Our target is a bacterial DUF4411 family protein.

Target sequence: MDLREGPSTRIDLEEDVDVDLLRRVIEEGYARDLTDQEIEIIGRDPFLISHALKSPDQRCVVTAEISKPSKQRANRKVPDVCNDFGIRPMDSF

Starting antibody Fv: VH: EVQLVQSGPELKKPGASVKVSCKASGYTFAYYFINWVRQAPGQGLEWMGWILPLTGETTYADDFKGRFVFSLDTSVSTAYLQISSLKAEDTAVYYCERFPDNVNWGQGTLVTVSS VL: DIQVTQSPSSLSASVGDRVTITCITSTDISYYLNWYQQKPGKVPKLLISGADYLRPGVPSRFSGSGSGTDFTLTISSLQPEDVATYYCLQIYGGVFTFGQGTKVEIK

In silico complex, binder last:
């Protein structure tokens, strides 16, 4: 899973974390009461999505995950979470 | 089961240094921030700052910029608080705490600074 | 840094009384405020996150309300096991601030 700015510019995960955006992605994108096992499932996905949320018009998330809108909590797929926040998900091809 | 286990109590003289450890287990260390929180005897809680194991990024509260340094050893899932040039007013219990969930706390480490 | 003023600093009430504790912040922090309970010799325990979300396992007599700058923790019917010091924590913007604390005692 990659973060990009514009059509092709790859962005490194070195950026400082915006804690409020990260919290929004976790709580509003997944759930407010995720279990420790659920946190393991979502891994570093919320960090990447939160960086895209800093500039949603300029940034997108590249993922191999396939949209599955019926999944809930930690089982939600990256494209579906991105769509909640107005972030464009892109195919990893 | 998530656990944060802190190092034992310390008795120090003014001017010395101390390093408090916070060993995490039961979860992927990289994915949670570690807060450090101070509580002087009979006093309230003070937020000192946090460190993010994923990146090593730190933030310190204004009163804790300088003599207080957060660090990590990710190979053993451990966070550290180092306090240099210890003063009597540094006498407190120091907690580590995991966020963003804010549920799991270390048991606290009493640091006593006395002549 | 965001200032947090917690009141009262202490209170004494009878079993069954309604208890309220307030935190007022210097700037609008939306709903980004937590409430903690700390019993003597124990580590703090999160009661309420995000101003009003009651954590699993916390008794329903506890509730939180407010947003922006004014926040309230309510114990609808004080019980003997509620003797503790209560703290709010503002968690807006990645730089956090505890309230001074409120000691709650039984008359």
């Amino acid at each position: 899973m990659d973060l990009r700015e514009g059509p092709s510019t790859r962005i490194d995960l070195e950026e400082d974390v915006d804690v409020d955006l990260l919290r929004r992605v976790i709580e509003e994108g997944y759930a407010r009461d995720l279990t420790d096992q659920e946190i393991e499932i979502i891994g570093r996905d919320p960090f990447l999505i939160s960086h895209a949320l800093k500039s949603p018009d300029q940034r997108c998330v590249v993922t191999a995950e396939i949209s599955k809108p019926s999944k809930q909590r930690a089982n939600r797929k990256v494209p579906d979470v991105c769509n909640d926040f107005g972030i464009r998900p892109m195919d990893s091809f | 089961e998530v656990q944060l286990v802190q190092s034992g109590p310390e008795l120090k003289k003014p001017g010395a240094s101390v390093k408090v450890s916070c060993k995490a287990s039961g979860y992927t260390f990289a994915y949670y921030f570690i807060n450090w929180v101070r509580q002087a005897p009979g006093q309230g809680l003070e937020w000192m700052g946090w460190i993010l194991p994923l990146t090593g990024e730190t933030t310190y509260a204004d009163d804790f910029k300088g003599r207080f340094v957060f660090s990590l050893d990710t190979s053993v899932s451990t966070a550290y608080l180092q306090i240099s040039s210890l003063k009597a007013e540094d006498t407190a219990v120091y907690y580590c705490e995991r966020f963003p969930d804010n549920v799991n706390w270390g048991q606290g480490t009493l640091v006593t600074v006395s002549s | 840094d965001i200032q947090v003023t917690q009141s009262p600093s202490s209170l004494s009430a009878s079993v069954g009384d309604r208890v309220t504790i307030t935190c007022i912040t210097s700037t609008d922090i939306s709903y980004y405020l937590n409430w903690y309970q700390q019993k003597p010799g124990k580590v703090p325990k999160l009661l309420i996150s995000g101003a009003d979300y009651l954590r699993p396992g916390v008794p329903s007599r506890f509730s939180g309300s407010g947003s922006g700058t004014d926040f309230t923790l309510t114990i609808s019917s004080l019980q003997p096991e509620d003797v503790a010091t209560y703290y709010c924590l503002q968690i807006y913007g990645g730089v956090f601030t505890f309230g001074q604390g409120t000691k709650v005692e039984i008359k």

Every structure and binding outcome here comes from computation, with nothing measured experimentally.

## Design 1

We begin with L:G94S. The prefixes H: and L: mark the antibody's heavy and light chains, each numbered sequentially, and target residues have no prefix. L:Gly94, in CDR-L3, grazes Val19 and Asp20.

Predicted binding is reduced. The serine brushes only Val19, a difference too small to explain the drop. The starting antibody remains our template, the best design so far.

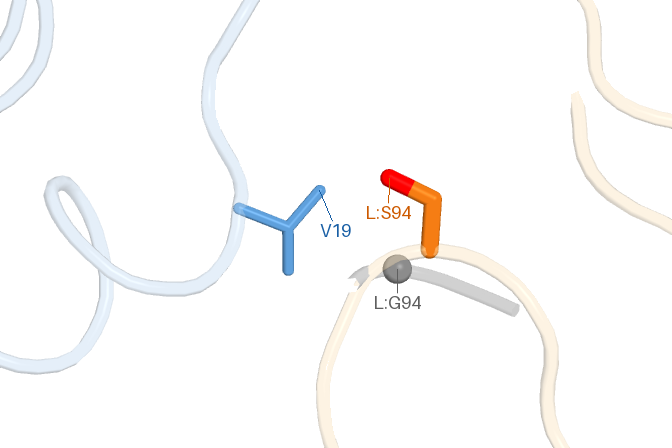
L:G94S beside target Val19, with the old residue in gray, the new one in orange and the target in blue. In every panel, a dashed line is a polar contact in that particular model; only those that persist from model to model count as bonds in the text.

## Design 2

Next we pair H:T28S with L:I91V. H:Thr28, in CDR-H1, hydrogen-bonds to Glu40 through both backbone and side chain. L:Ile91, in CDR-L3, rests against Arg23 and offers it a backbone hydrogen bond.

Predicted binding is essentially unchanged, so the template stays. Valine preserves the Arg23 contacts, while serine keeps only the side-chain bond to Glu40. A new hydrogen bond from H:Tyr32 to Asp36 may compensate.

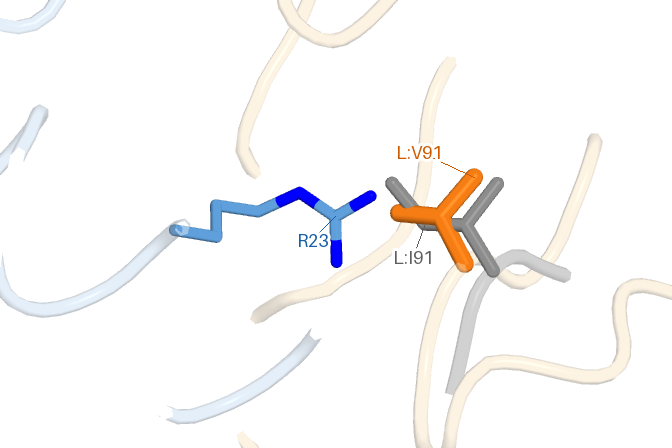
L:I91V next to target Arg23.

## Design 3

Now consider H:E57Q, in CDR-H2. The glutamate hydrogen-bonds to the backbone of Val17 and lies against Asp16, which is also negatively charged.

This improves predicted binding. Glutamine retains both contacts with a neutral side chain of similar shape, so relief of charge repulsion is the likely reason. H:Gln57 joins the template.

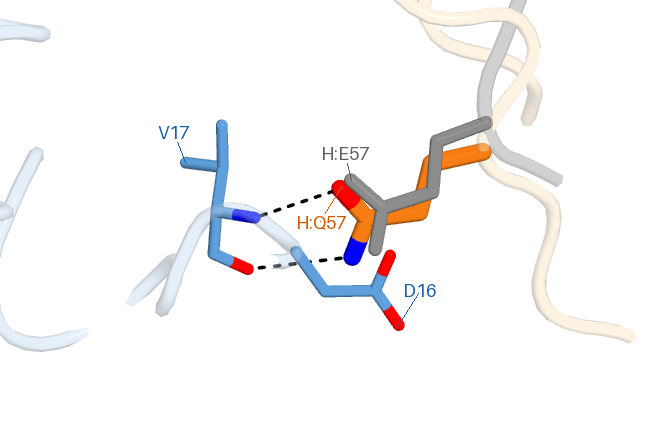
H:E57Q with target Asp16 and Val17.

## Design 4

Here we combine H:F33Y, H:R98I and L:Y31A. H:Phe33, in CDR-H1, nestles among Val17, Val19 and Leu22. H:Arg98, in CDR-H3, forms a salt bridge with Asp36, and L:Tyr31, in CDR-L1, skims Glu27, Glu28 and Arg32.

Predicted binding is sharply reduced, and no reliable complex emerges. Adding a hydroxyl at a hydrophobic patch, removing a salt bridge and deleting an aromatic ring could each contribute.

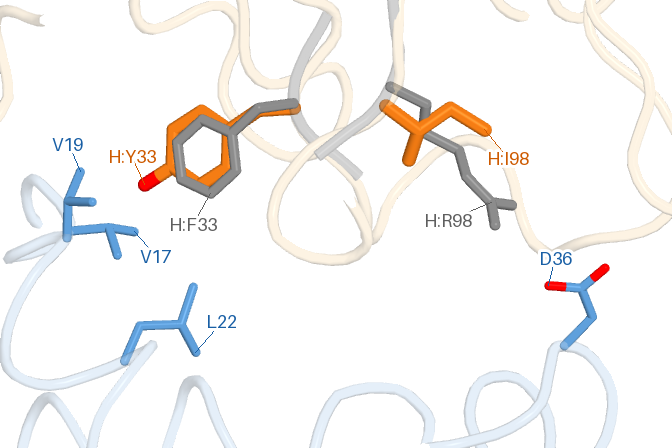
H:F33Y and H:R98I with target Val17, Val19, Leu22 and Asp36.

## Design 5

We return to L:G94S, now with H:Gln57 in place. The glycine still makes only glancing contact with Val19 and Asp20.

This time predicted binding holds steady. Serine just reaches Val19, while framework residue H:Val2 loses touch with Asp36 and L:Ile91 no longer rests against Arg23. The template keeps its glycine.

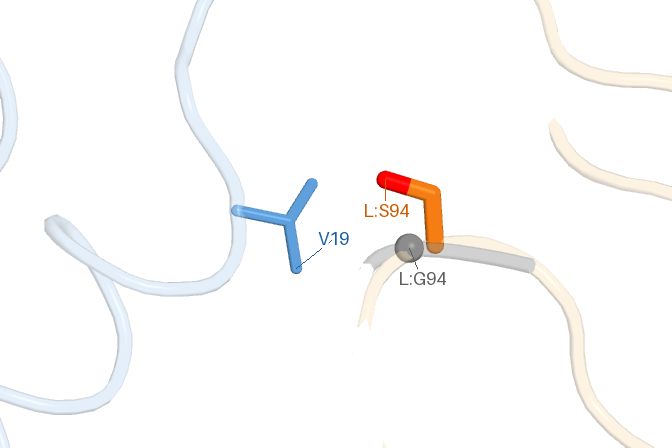
L:G94S near target Val19.

## Design 6

H:N102S shortens a CDR-H3 asparagine that has no consistent contact with the target.

We see no real change in predicted binding, and the template stands. Serine finds no lasting partner either, which probably explains the result. The H:Val2 contact with Asp36 disappears again at no apparent cost.

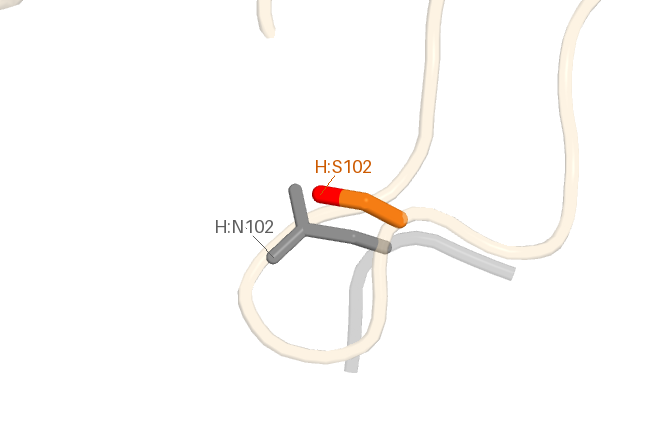
H:N102S, with no target residue near enough to draw.

## Design 7

Take H:F33G, H:Q57E and L:G94S together. H:Phe33 covers Val17, Val19 and Leu22, H:Gln57 meets Asp16 and the Val17 backbone, and L:Gly94 grazes Val19 and Asp20.

The result is a large reduction in predicted binding. Neither H:Gly33 nor L:Ser94 engages the target steadily, and H:Glu57 puts negative charge back beside Asp16. H:Leu52 also loses Phe47, although H:Tyr31 gains Ile39 and Glu40, and H:Leu54 gains Arg44. Lost hydrophobic packing and renewed repulsion plausibly outweigh those gains.

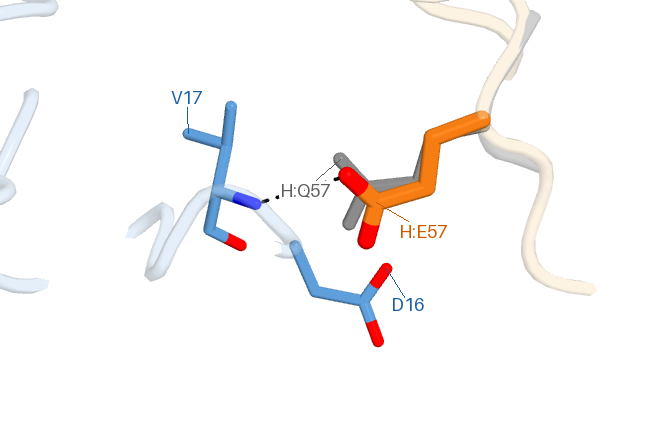
H:Q57E alongside target Asp16 and Val17.

## Design 8

Moving to CDR-L2, we try L:Y53W. The tyrosine leans on Asp33 and hydrogen-bonds to it.

Predicted binding stays about level, so we keep tyrosine. Tryptophan still touches Asp33 but forms no hydrogen bond, suggesting that this bond matters little. H:Val2 again lets go of Asp36.

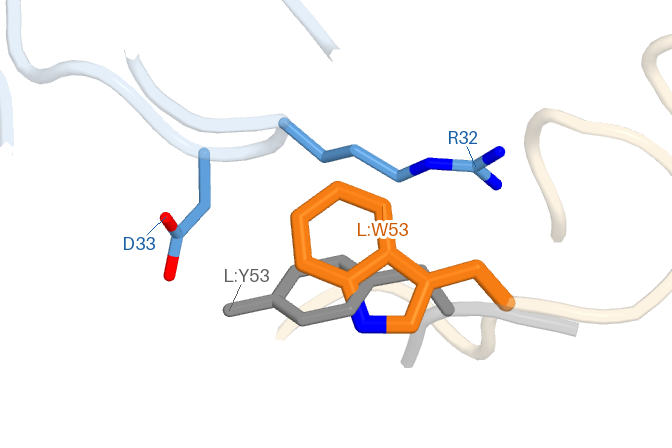
L:Y53W with target Arg32 and Asp33.

## Design 9

What about H:Q57W with L:I91Y? The glutamine touches Asp16 and bonds to the Val17 backbone, while the isoleucine holds Arg23 through packing and a backbone hydrogen bond.

Predicted binding is greatly reduced, and the antibody can no longer be placed with confidence. One or both aromatic rings may be too bulky, but we cannot separate their effects.

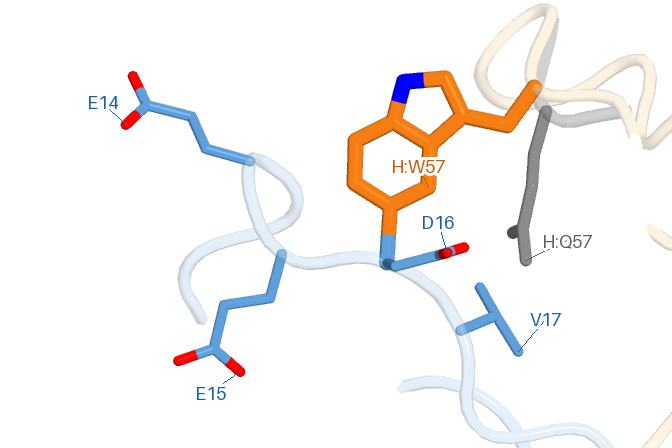
H:Q57W beside target Glu14, Glu15, Asp16 and Val17.

## Design 10

Now H:N102S and L:G94S come together. In the template, H:Asn102 has no steady partner, and L:Gly94 lightly brushes Val19 and Asp20.

Predicted binding is improved, and both substitutions enter the template. L:Ser94 settles against Val19, while H:Ser102 still lacks a partner. L:Tyr32 gains packing and a hydrogen bond with Glu27, and the L:Gly93 backbone bonds to Arg23. Meanwhile, L:Tyr53 releases Asp33 and H:Val2 releases Asp36. Neither substitution helps alone, so the pair may work by subtly reseating the light chain.

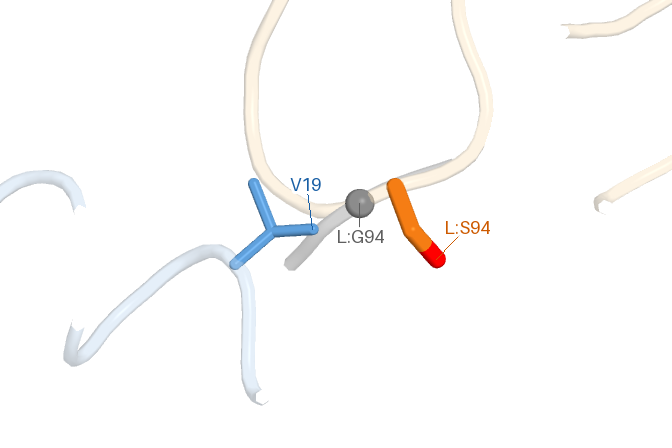
L:G94S and target Val19.

## Design 11

H:Q57K introduces a positive charge where glutamine touches Asp16 and Val17 and hydrogen-bonds to the Val17 backbone.

Predicted binding is steeply reduced, leaving no dependable structure to inspect. Opposite charge near Asp16 is evidently not enough. One possibility is that the site needs a hydrogen-bond acceptor, which the side chains of glutamine and glutamate offer and lysine's lacks.

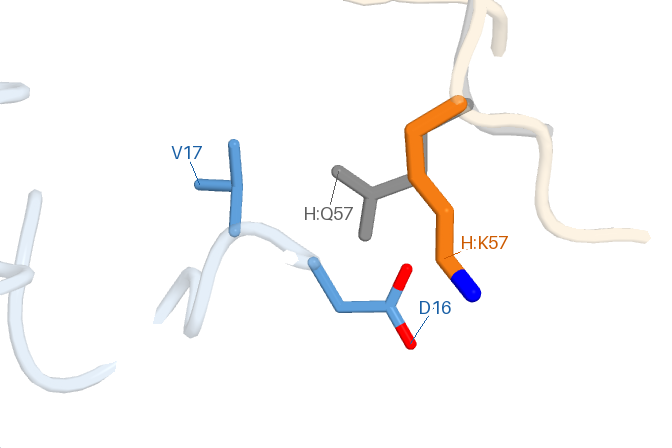
H:Q57K near target Asp16 and Val17.

## Design 12

This design carries H:T28N, H:L52F and L:I91V. H:Thr28 hydrogen-bonds to Glu40, H:Leu52 in CDR-H2 sits against Val17 and Phe47, and the L:Ile91 backbone bonds to Arg23.

We get a major reduction in predicted binding. Phenylalanine and valine keep their predecessors' partners, but asparagine loses Glu40. Elsewhere, H:Tyr31 trades Gly43 for Phe47, H:Val2 engages Asp36, and L:Tyr31 loses its Glu27 hydrogen bond and Arg32 contact. The missing Glu40 bonds or the larger H:Phe52 could be responsible.

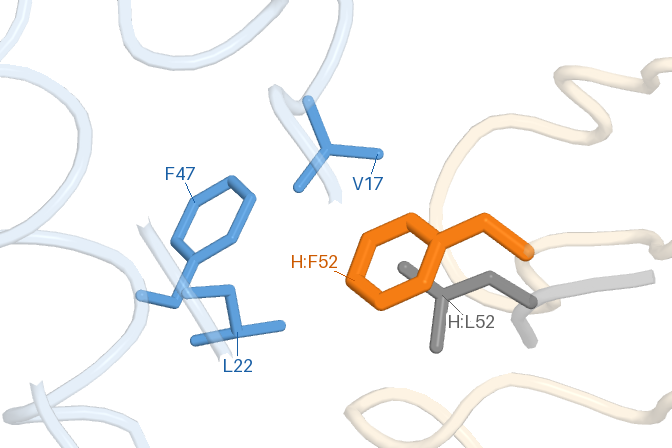
H:L52F among target Val17, Leu22 and Phe47.

## Design 13

H:Y31Q and L:Y31D replace a tyrosine in each chain's first CDR. H:Tyr31 lies over Gly43 and Arg44. L:Tyr31 contacts Glu27 and Arg32, hydrogen-bonding to the glutamate.

Together they reduce predicted binding severely, and the arrangement of the complex becomes uncertain. Losing broad aromatic surfaces may be costly, and the aspartate might also repel Glu27.

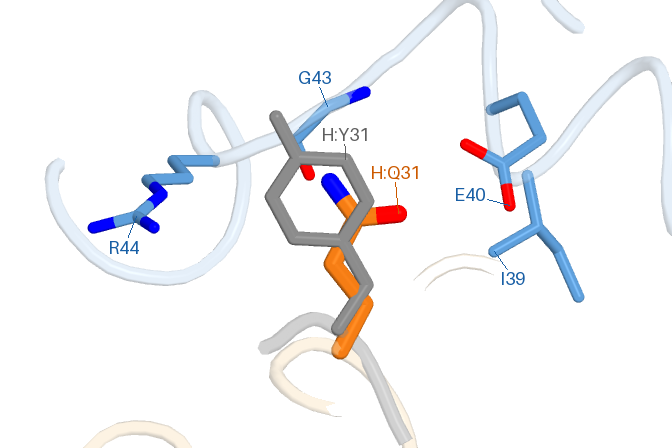
H:Y31Q with target Ile39, Glu40, Gly43 and Arg44.

## Design 14

Next come H:L54I, H:P100L and H:D101I. H:Leu54, in CDR-H2, contacts Arg44 and Phe47. In CDR-H3, H:Pro100 has no regular partner, and H:Asp101 only skims Asp36.

Predicted binding improves, making this the template. H:Ile54 keeps the same partners, H:Leu100 reaches Ile26 and Ile39, and H:Ile101 meets Leu34. H:Ser102 now hydrogen-bonds to Asp36 and H:Tyr31 touches Glu40, though H:Gln57 loses its packing with Val17. New hydrophobic contact and removal of an acid near Asp36 are plausible reasons, but no substitution can be credited alone.

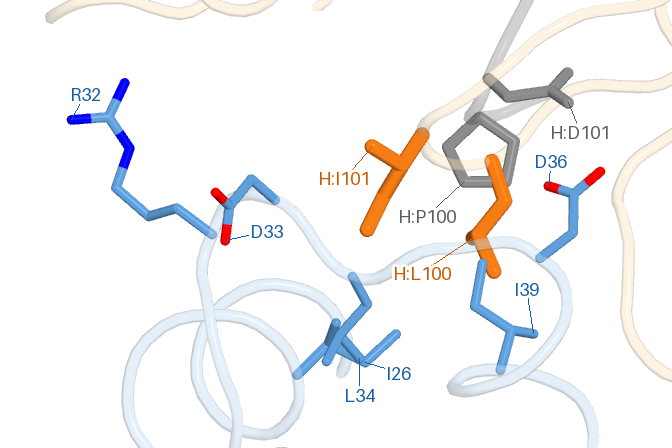
H:P100L and H:D101I with target residues including Ile26, Leu34, Asp36 and Ile39.

## Design 15

We turn to H:F99Y in CDR-H3 and L:A51R in CDR-L2. Neither original residue contacts the target consistently.

Predicted binding is much the same, and neither substitution is kept. Tyrosine grazes Arg23, the new arginine approaches the similarly charged Arg32, and H:Ile101 picks up Ile39. Small packing gains and repulsion may cancel.

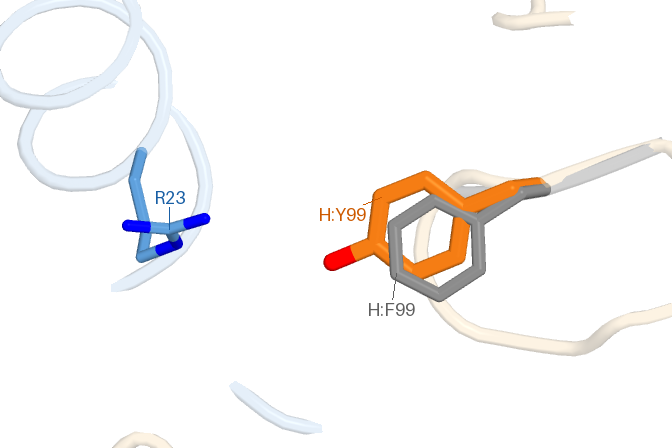
H:F99Y beside target Arg23.

## What this target wants

The best overall is Design 14, with greatly improved predicted binding over the start and a confidently modelled interface. It carries H:L54I, H:E57Q, H:P100L, H:D101I, H:N102S and L:G94S.

Final sequence: VH: EVQLVQSGPELKKPGASVKVSCKASGYTFAYYFINWVRQAPGQGLEWMGWILPITGQTTYADDFKGRFVFSLDTSVSTAYLQISSLKAEDTAVYYCERFLISVNWGQGTLVTVSS VL: DIQVTQSPSSLSASVGDRVTITCITSTDISYYLNWYQQKPGKVPKLLISGADYLRPGVPSRFSGSGSGTDFTLTISSLQPEDVATYYCLQIYGSVFTFGQGTKVEIK

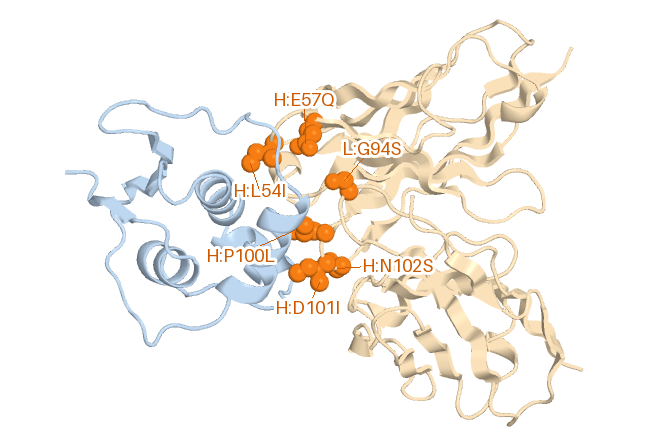
The final complex, with the target pale blue, the antibody pale orange and side chains that differ from the start as orange spheres.

The predictions favor hydrophobic side chains over two regions. H:Phe33, H:Trp50, H:Leu52 and H:Ile54 cover Val17, Val19, Leu22 and Phe47, while aliphatic H:Leu100 and H:Ile101 reach Ile26, Leu34 and Ile39.

Around these, they favor well-matched polar groups: neutral H:Gln57 by Asp16 and the Val17 backbone, a small hydroxyl side chain at H:28 for Glu40, and H:Arg98 opposite Asp36. The best model also keeps tyrosine at position 31 of both chains and a branched aliphatic residue at L:91, whose backbone holds Arg23. Serines at H:102 and L:94 help only as a pair.

What should we avoid? The clearest predicted penalties are for glutamate or lysine at H:57. Evidence from combined substitutions also argues, less directly, against stripping the contacting aromatic rings, giving up the Glu40 bonds or the Asp36 salt bridge, and placing bulky rings at H:52, H:57 or L:91.